# Tuning a minibinder against Salmonella uridine phosphorylase

The most distinctive residue at this site is a tryptophan, the last residue of the target chain shown here. The target is uridine phosphorylase from Salmonella enterica, and the binder is a 67-residue miniprotein. All structures and outcomes below are computer predictions, and none has been checked by experiment.

Target sequence: MSKSDVFHLGLTKNDLQGAQLAIVPGDPERVEKIAALMDKPVKLASHREFTSWRAELDGKAVIVCSTGIGGPSTSIAVEELAQLGIRTFLRIGTTGRFSRTSMSATFW

Starting binder: GRLYIEIFLLSDDGDRLESFRIEEDDPKSAEEFLKEVARRFSSFGDPFLIKVIELSLKVMEEWAKES

The two are predicted to dock like this:
């Protein structure tokens, strides 16, 4: 059993198999469903609100990892995935807040 | 419910380089939403990211149907 490289997610860099992109929903119960729409889905770890799966799309590894709902848990998940080499994050979800399609989406 | 997608890129130092967020209150047409997202992200130039976005939007359509 391998030791993890990141504490909260419980993953190693080898678990990512070279993935550079992660899909990061808030809800851990949605992670498996997202991964199952890709090829070769496999569960990597589940620690509290952080559930991680790996899958493939067009032969490239993709990580699906839940972040939990709050800002602190999201920062932890993103920071640990970045430590493992992820640089592109796709955050998806649903919200109860007021929202609108906005042309003011910005690049930093 | 309301759907959202946000994409952000980090530098090797962990700084947020670019961010793009879309929210949709009334997804009358998932196809039109996908077209708008793809058009906006074509300026980022990564076709793999576009495929992942398309997949994610399919998932979000399913979430919108749940009761």
């Amino acid at each position: 059993m391998s030791k993890s490289d990141v504490f909260h997610l419980g993953l190693t860099k080898n678990d990512l198999q070279g993935a550079q992109l992660a899909i990061v929903p808030g809800d851990p119960e949605r992670v498996e469903k997202i991964a199952a729409l890709m090829d070769k889905p496999v569960k990597l770890a589940s620690h509290r609100e952080f559930t991680s799966w790996r899958a493939e799309l067009d032969g490239k590894a993709v990580i699906v990892c839940s972040t939990g709902i709050g800002g602190p848990s999201t920062s932890i998940a993103v920071e640990e995935l970045a430590q493992l080499g992820i640089r592109t994050f796709l955050r998806i979800g649903t919200t109860g807040r007021f929202s609108r399609t906005s042309m003011s989406a910005t690049f930093w | 419910g309301r759907l959202y997608i946000e994409i952000f890129l980090l530098s090797d130092d962990g700084d947020r380089l670019e961010s793009f967020r879309i929210e949709e209150d009334d997804p009358k047409s998932a196809e039109e939403f996908l077209k708008e997202v793809a058009r906006r992200f074509s300026s980022f130039g990564d076709p793999f990211l576009i495929k992942v976005i398309e997949l994610s939007l399919k998932v979000m359509e399913e979430w919108a149907k749940e009761s």

At the start, the binder's first strand pairs through backbone hydrogen bonds with the target's R87 to T95 stretch. Its second helix lies across a greasy patch that includes target L21, I23, L37, L57 and I92. Each step is compared with the parent sequence, meaning the best design so far. Changes always refer to binder residues.

## Step 1: R39->K + L55->Y

R39, in the first helix, has no lasting contact with the target. L55, in the second, rests against target L37 and M38.

The variant is neither a better nor a poorer predicted binder, so the parent sequence stays. K39 also makes no regular contact, while Y55 keeps target L37 and trades M38 for L57. Binder D12 and E66 lose salt bridges to target R87 and R30, at no evident net cost.

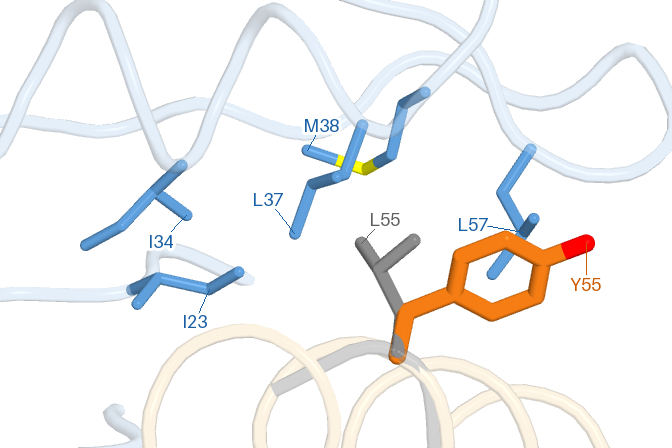
L55->Y near target L37, M38 and L57, with the old side chain gray, the new one orange and target residues blue. Each close-up shows one of several predicted models, with close polar atoms joined by dashes; some don't hold up in repeat predictions, and the text doesn't count them.

## Step 2: E6->F + L10->F

Both residues belong to the first strand. E6 makes a backbone hydrogen bond with target R91, and L10 makes one with R87 while leaning on F89.

By the model, this version is less likely to bind, and it is dropped. Neither phenylalanine can be placed reliably, so there are no contacts to explain the loss or to divide the blame.

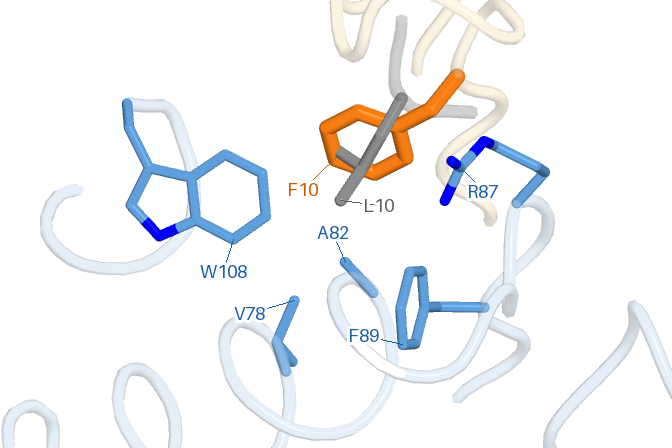
L10->F with target V78, R87, F89 and W108.

## Step 3: E18->V

E18, on the second strand, only grazes target F107.

The model finds binding about as likely as before, and the change is not kept. V18 meets target F107 and W108, but binder F8 loses W108, so one hydrophobic contact may simply replace another.

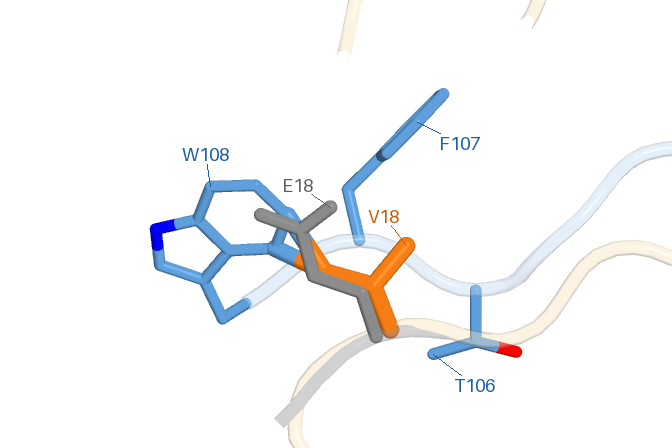
E18->V beside target T106, F107 and W108.

## Step 4: Y4->F + F8->V

On the first strand, Y4 lies along target R91 to T95 and bonds to the G93 backbone. F8 touches target V78, F89 and W108 and bonds to the F89 backbone.

This is a better predicted binder, and it becomes the parent sequence. F4 keeps all of the tyrosine's contacts. V8 keeps the backbone bond and W108 but gives up side-chain contact with V78 and F89, and binder D12 loses its salt bridge to target R87. Valine favors strands and may fit more easily here, though this step cannot separate the two changes.

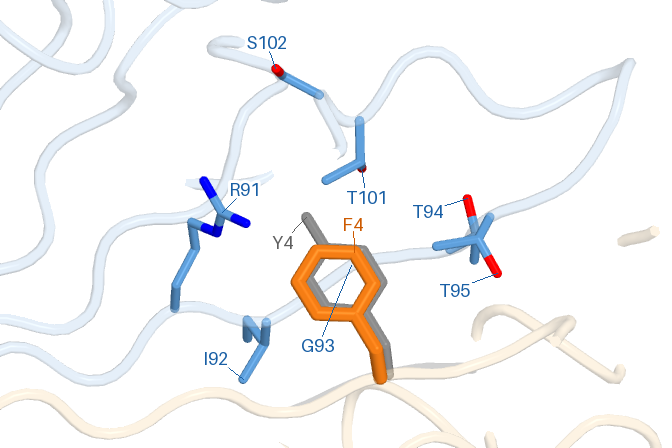
Y4->F along target R91, I92, G93, T94 and T95.

## Step 5: L3->W + E6->N

L3, early in the first strand, brushes target G93 and T94. E6 now has a salt bridge to target R91 as well as its backbone bond, and touches W108.

Predicted binding holds level, and neither change goes forward. W3 settles against target T94. N6 keeps the backbone bond and touches F107, but has no charge to offer R91. Either the salt bridge matters little here or the new contacts make up for it.

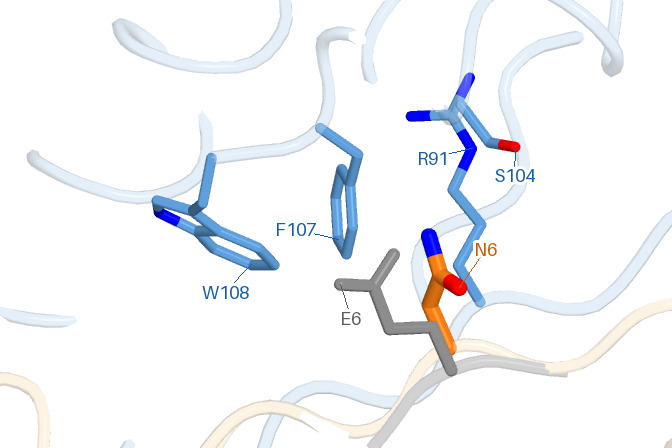
E6->N among target R91, F107 and W108.

## Step 6: I53->F

I53, in the second helix, sits against target L90.

Phenylalanine makes a poorer predicted binder and is discarded. F53 finds no consistent partner on the target, although binder F48 picks up target D58. The ring probably cannot use the space that suits a compact, branched side chain.

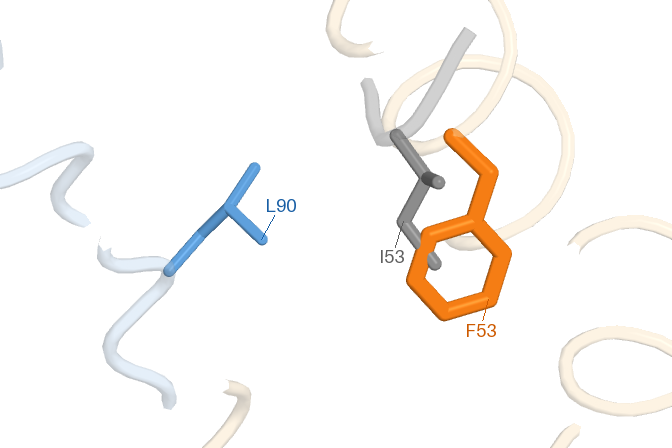
I53->F next to target L90.

## Step 7: F4->M

F4 stretches along target R91 to T95, with its backbone bonded to G93.

The variant is just about as likely to bind, by the model, so F4 remains. M4 retains the backbone bond but otherwise touches only R91, and binder K51 slips off target L57. Since so much contact can go without a penalty, the backbone pairing may matter more than the ring.

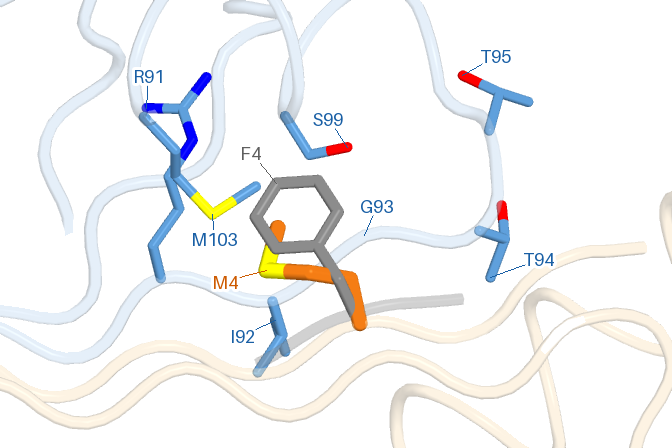
F4->M with target R91, I92, G93, T94 and T95.

## Step 8: G1->T + L55->Y

G1, at the binder's N-terminus, has only glancing contact with target T95. L55 lies on target L37 and M38.

Again the predicted binder is no better and no poorer, and the parent sequence stands. T1 reaches target T94, Y55 swaps M38 for L57 as in step 1, and binder V52 also gains target L57. Position 55 appears to accept either leucine or tyrosine.

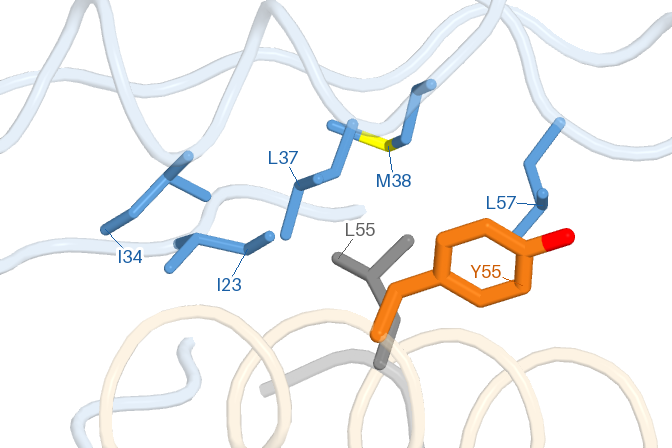
L55->Y facing target L37, M38 and L57.

## Step 9: R16->P + I22->L

R16, in the loop between the binder's strands, skims target F107 and W108. I22, on the second strand, makes no persistent target contact.

The pair is more likely to bind, by the model, and both changes enter the parent sequence. P16 nestles against F107 and W108, while L22 still has no regular partner. Binder F4 exchanges target T95 for F98 and S99, and binder E6 gains a hydrogen bond to target S102.

Proline stiffens a loop and stacks well on aromatic rings, which is a plausible explanation. Still, L22 could contribute through the binder's own fold.

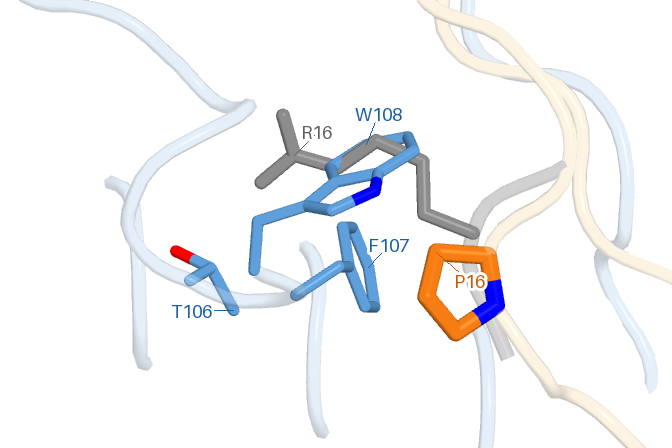
R16->P beside target T106, F107 and W108.

## Step 10: V8->F

This restores the original residue. V8 currently bonds to the backbone of target F89 and touches F89, M103, F107 and W108.

The reversal gives a poorer predicted binder, so valine stays. F8 reaches target V78 and S104 but loses W108. Binder E6 also loses its hydrogen bond to the target S104 backbone, and binder F4 shifts from target F98 to T95. The ring seems to crowd the target's C-terminal segment, which suggests that valine helped in step 4, although the surrounding sequence differed then.

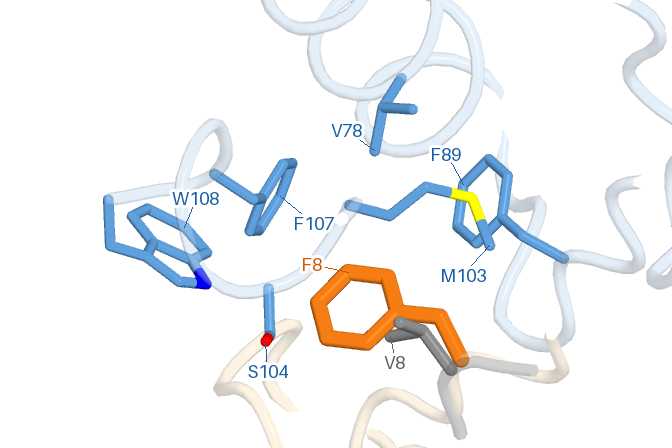
V8->F among target V78, F89, M103, F107 and W108.

## Step 11: E6->D + L10->K

Besides pairing with target R91, E6 now hydrogen-bonds to S102 and to the backbones of M103 and S104. L10 pairs with target R87 and touches R87, F89 and F107.

The model rates this variant much less likely to bind, and it is rejected. D6 keeps the strand pairing and touches W108, but the bonds to S102 through S104 vanish. K10 keeps its pairing and F89, and bonds to the W108 backbone, but loses F107. Binder F4 and V8 shed contacts too.

Aspartate may be too short for those hydrogen bonds, and lysine may suit aromatic neighbors less well than leucine. Either or both could be responsible.

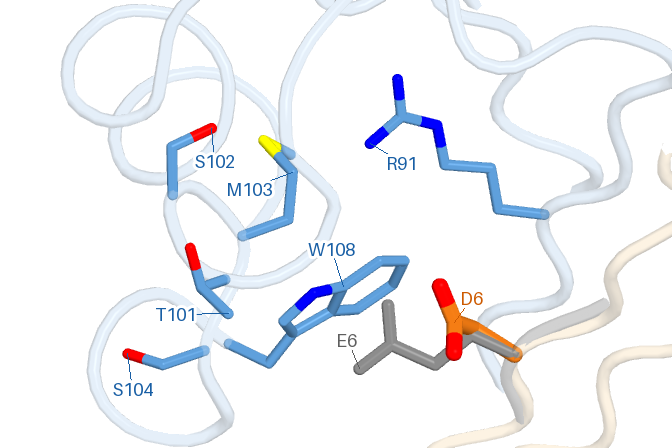
E6->D near target R91, S102, M103 and S104.

## Step 12: M60->S + W63->H

Late in the second helix, M60 touches target I92, and W63 spans target R30, I34, I92, G93 and T94.

The chance of binding is essentially unchanged, by the model, and the changes are left behind. S60 hydrogen-bonds to target R30, while H63 just grazes T94. The binder's own L57 moves onto target I92, and binder V8 and E23 gain contacts, perhaps offsetting the loss of two large side chains.

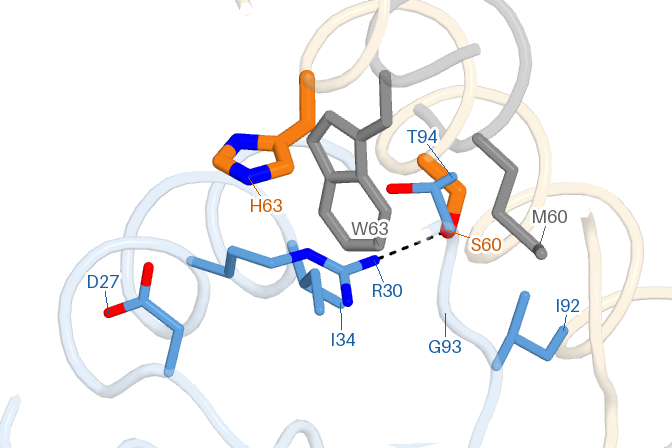
M60->S and W63->H with target R30, I34, I92 and T94.

## Step 13: G14->Q + S56->F

G14, in the loop between the strands, makes slight contact with target R87. S56, in the second helix, lightly touches target I23, L90 and I92.

Together they make a poorer predicted binder and are not retained. Q14 meets target A82 and R87, and F56 reaches I23, I34, L37, M38 and I92. However, binder W63 loses target I92 and binder F4 loses F98. The ring might wedge the helix outward, or the loop might need glycine's flexibility.

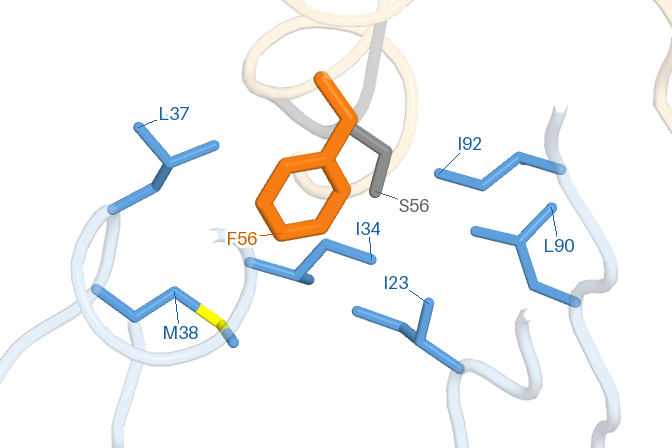
S56->F surrounded by target I23, I34, L37, M38 and I92.

## Step 14: M60->F + W63->H

As before, M60 rests on target I92, and W63 covers R30, I34 and I92 through T94.

This comes out as an equally good predicted binder, leaving the parent sequence in place. F60 takes over target R30, I92 and G93, and H63 hydrogen-bonds to R30. Binder L57 and V59 gain contacts, while binder F4 loses some. Along with step 12, this suggests that this end of the helix tolerates quite different side chains.

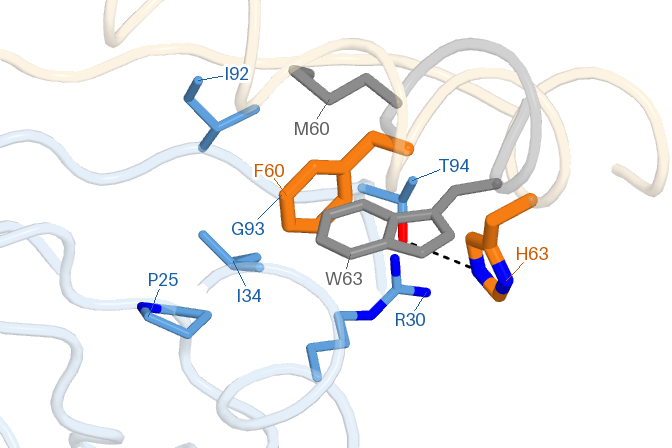
M60->F and W63->H near target R30, I92 and G93.

## Step 15: V52->Q

V52, in the second helix, fits against target L21 and I23.

With glutamine the design is less likely to bind, by the model, so V52 is retained. Q52 keeps target L21 and reaches L57 and V62, but loses I23. Binder L49 also loses target L21, and binder W63 loses I92. A polar amide among these greasy side chains probably gives up water without finding a hydrogen-bond partner.

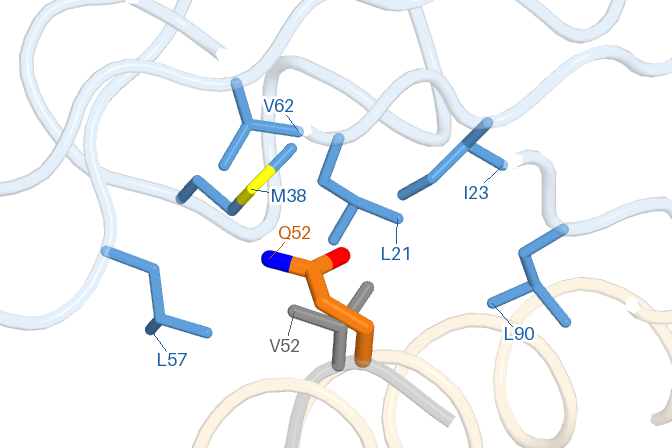
V52->Q amid target L21, I23, L57 and V62.

## Step 16: F48->E + V59->K

Both positions are on the second helix. F48 lies against target L21, L57, K60 and V62, and V59 touches target L37.

The result is a far poorer predicted binder, and it is set aside. E48 forms a salt bridge with target K60, but loses the hydrophobic partners and comes close to the negative D58. K59 still touches target L37, while binder F4 and K51 lose contacts. Putting charges on a greasy face is the likely problem, though the share of each change is unknown.

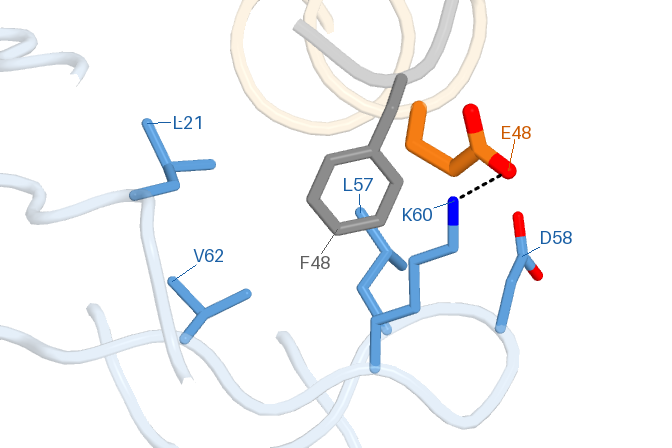
F48->E with target L21, L57, D58, K60 and V62.

## Step 17: F4->W

F4 now touches target R91, I92, G93, F98 and S99, and keeps its backbone bond to G93.

By the model, binding is no more or less likely, and F4 stays. W4 holds most of these contacts and adds a hydrogen bond to the target T95 backbone, while binder W63 loses target I92 and G93. Like methionine, tryptophan is tolerated here without a net gain.

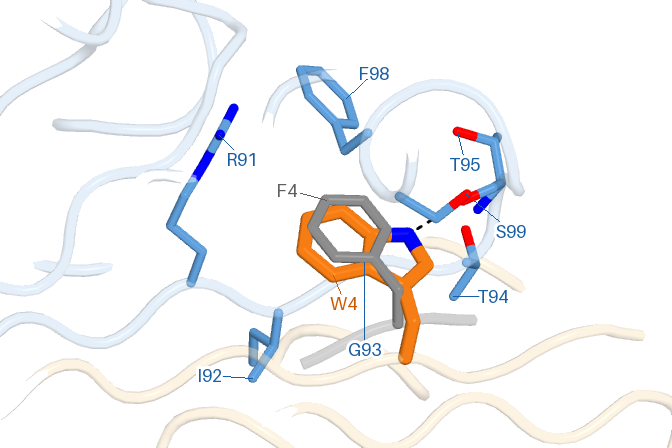
W4 replacing F4 alongside target R91, I92, G93, T95 and F98.

## Step 18: R2->L

R2, just ahead of the first strand, has only faint contact with target G93, T94 and T95.

Leucine yields a better predicted binder and joins the parent sequence. L2 hydrogen-bonds through its backbone to target T95, restoring a pairing seen in the starting design, although binder L49 loses target L21 and T88. Because the new bonds come from the backbone, the benefit is probably indirect. Leucine may help extend the strand, or removing a positive charge may help near the target's arginine-rich loop.

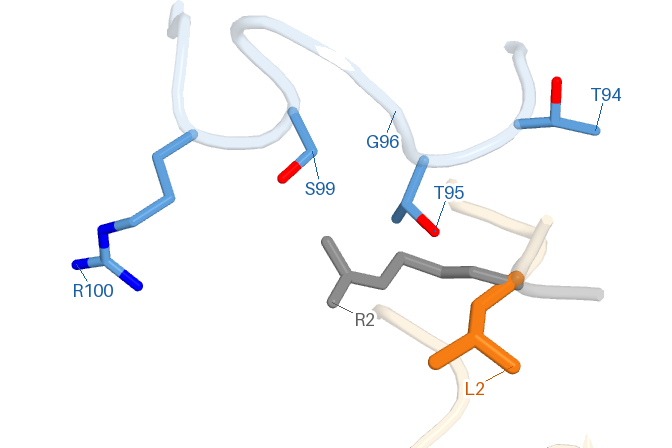
R2->L beside target T94, T95, G96, S99 and R100.

## Step 19: R21->D + L49->R

Binder R21, on the second strand, hydrogen-bonds to the backbones of target S99 and T101, despite lying near the positive R91. L49, in the second helix, is in marginal contact with target L21, T88 and L90.

This variant is far less likely to bind, by the model, and is not adopted. Neither new residue holds a target contact. Binder F4, I5 and E6 lose interactions while binder F41 and F44 gain some, hinting at a shifted pose. Aspartate cannot donate arginine's side-chain hydrogen bonds, and R49 brings a charge near hydrophobic residues, so either change could do harm.

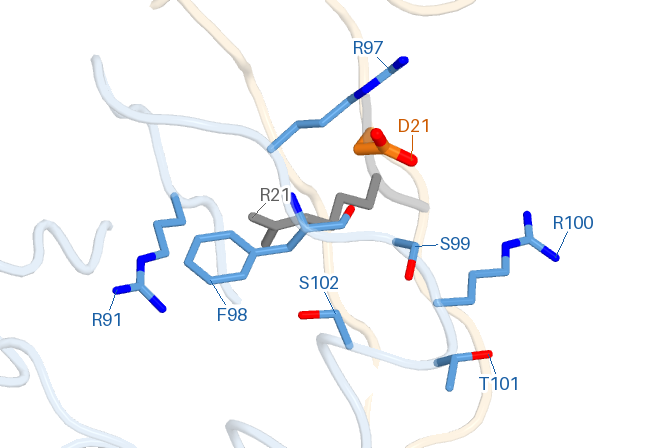
R21->D near target R91, S99 and T101.

## The best design

The best design comes from step 18 and carries R2->L + Y4->F + F8->V + R16->P + I22->L. It is a much better predicted binder than the start, and its interface is modelled with confidence.

Final binder: GLLFIEIVLLSDDGDPLESFRLEEDDPKSAEEFLKEVARRFSSFGDPFLIKVIELSLKVMEEWAKES

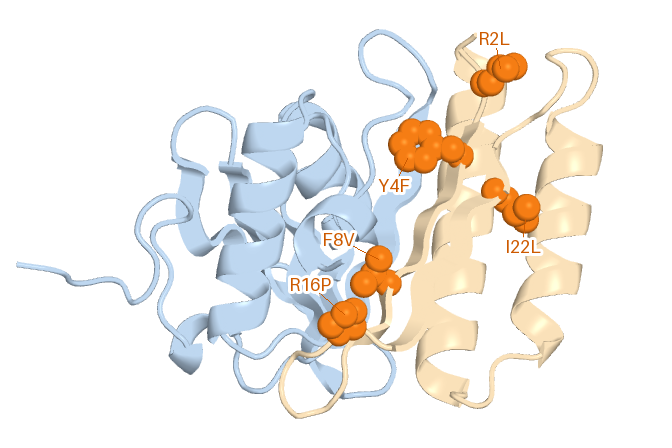
The final complex, with the target pale blue, the binder pale orange and side chains that differ from the start as orange spheres.

## What this target wants

The predictions favor a strand whose positions 2, 4, 6, 8 and 10 pair with the backbones of target T95, G93, R91, F89 and R87. Leucine is preferred to arginine at 2, and valine to phenylalanine at 8. Position 4 accepts phenylalanine, methionine or tryptophan.

Around the target's C-terminal segment, the favored designs have L10 and P16 against the aromatic residues, with E6 and R21 hydrogen-bonding to the S99 to S104 stretch. These assignments are less certain, because each was changed only alongside another residue.

On the helix, the predictions favor a hydrophobic face, with valine at 52, isoleucine at 53 and probably phenylalanine at 48. Positions 55, 60 and 63 are more forgiving. The model argues against polar or charged residues in the middle of that face, and against phenylalanine at 8, 53 and possibly 56, even where the ring would touch more of the target.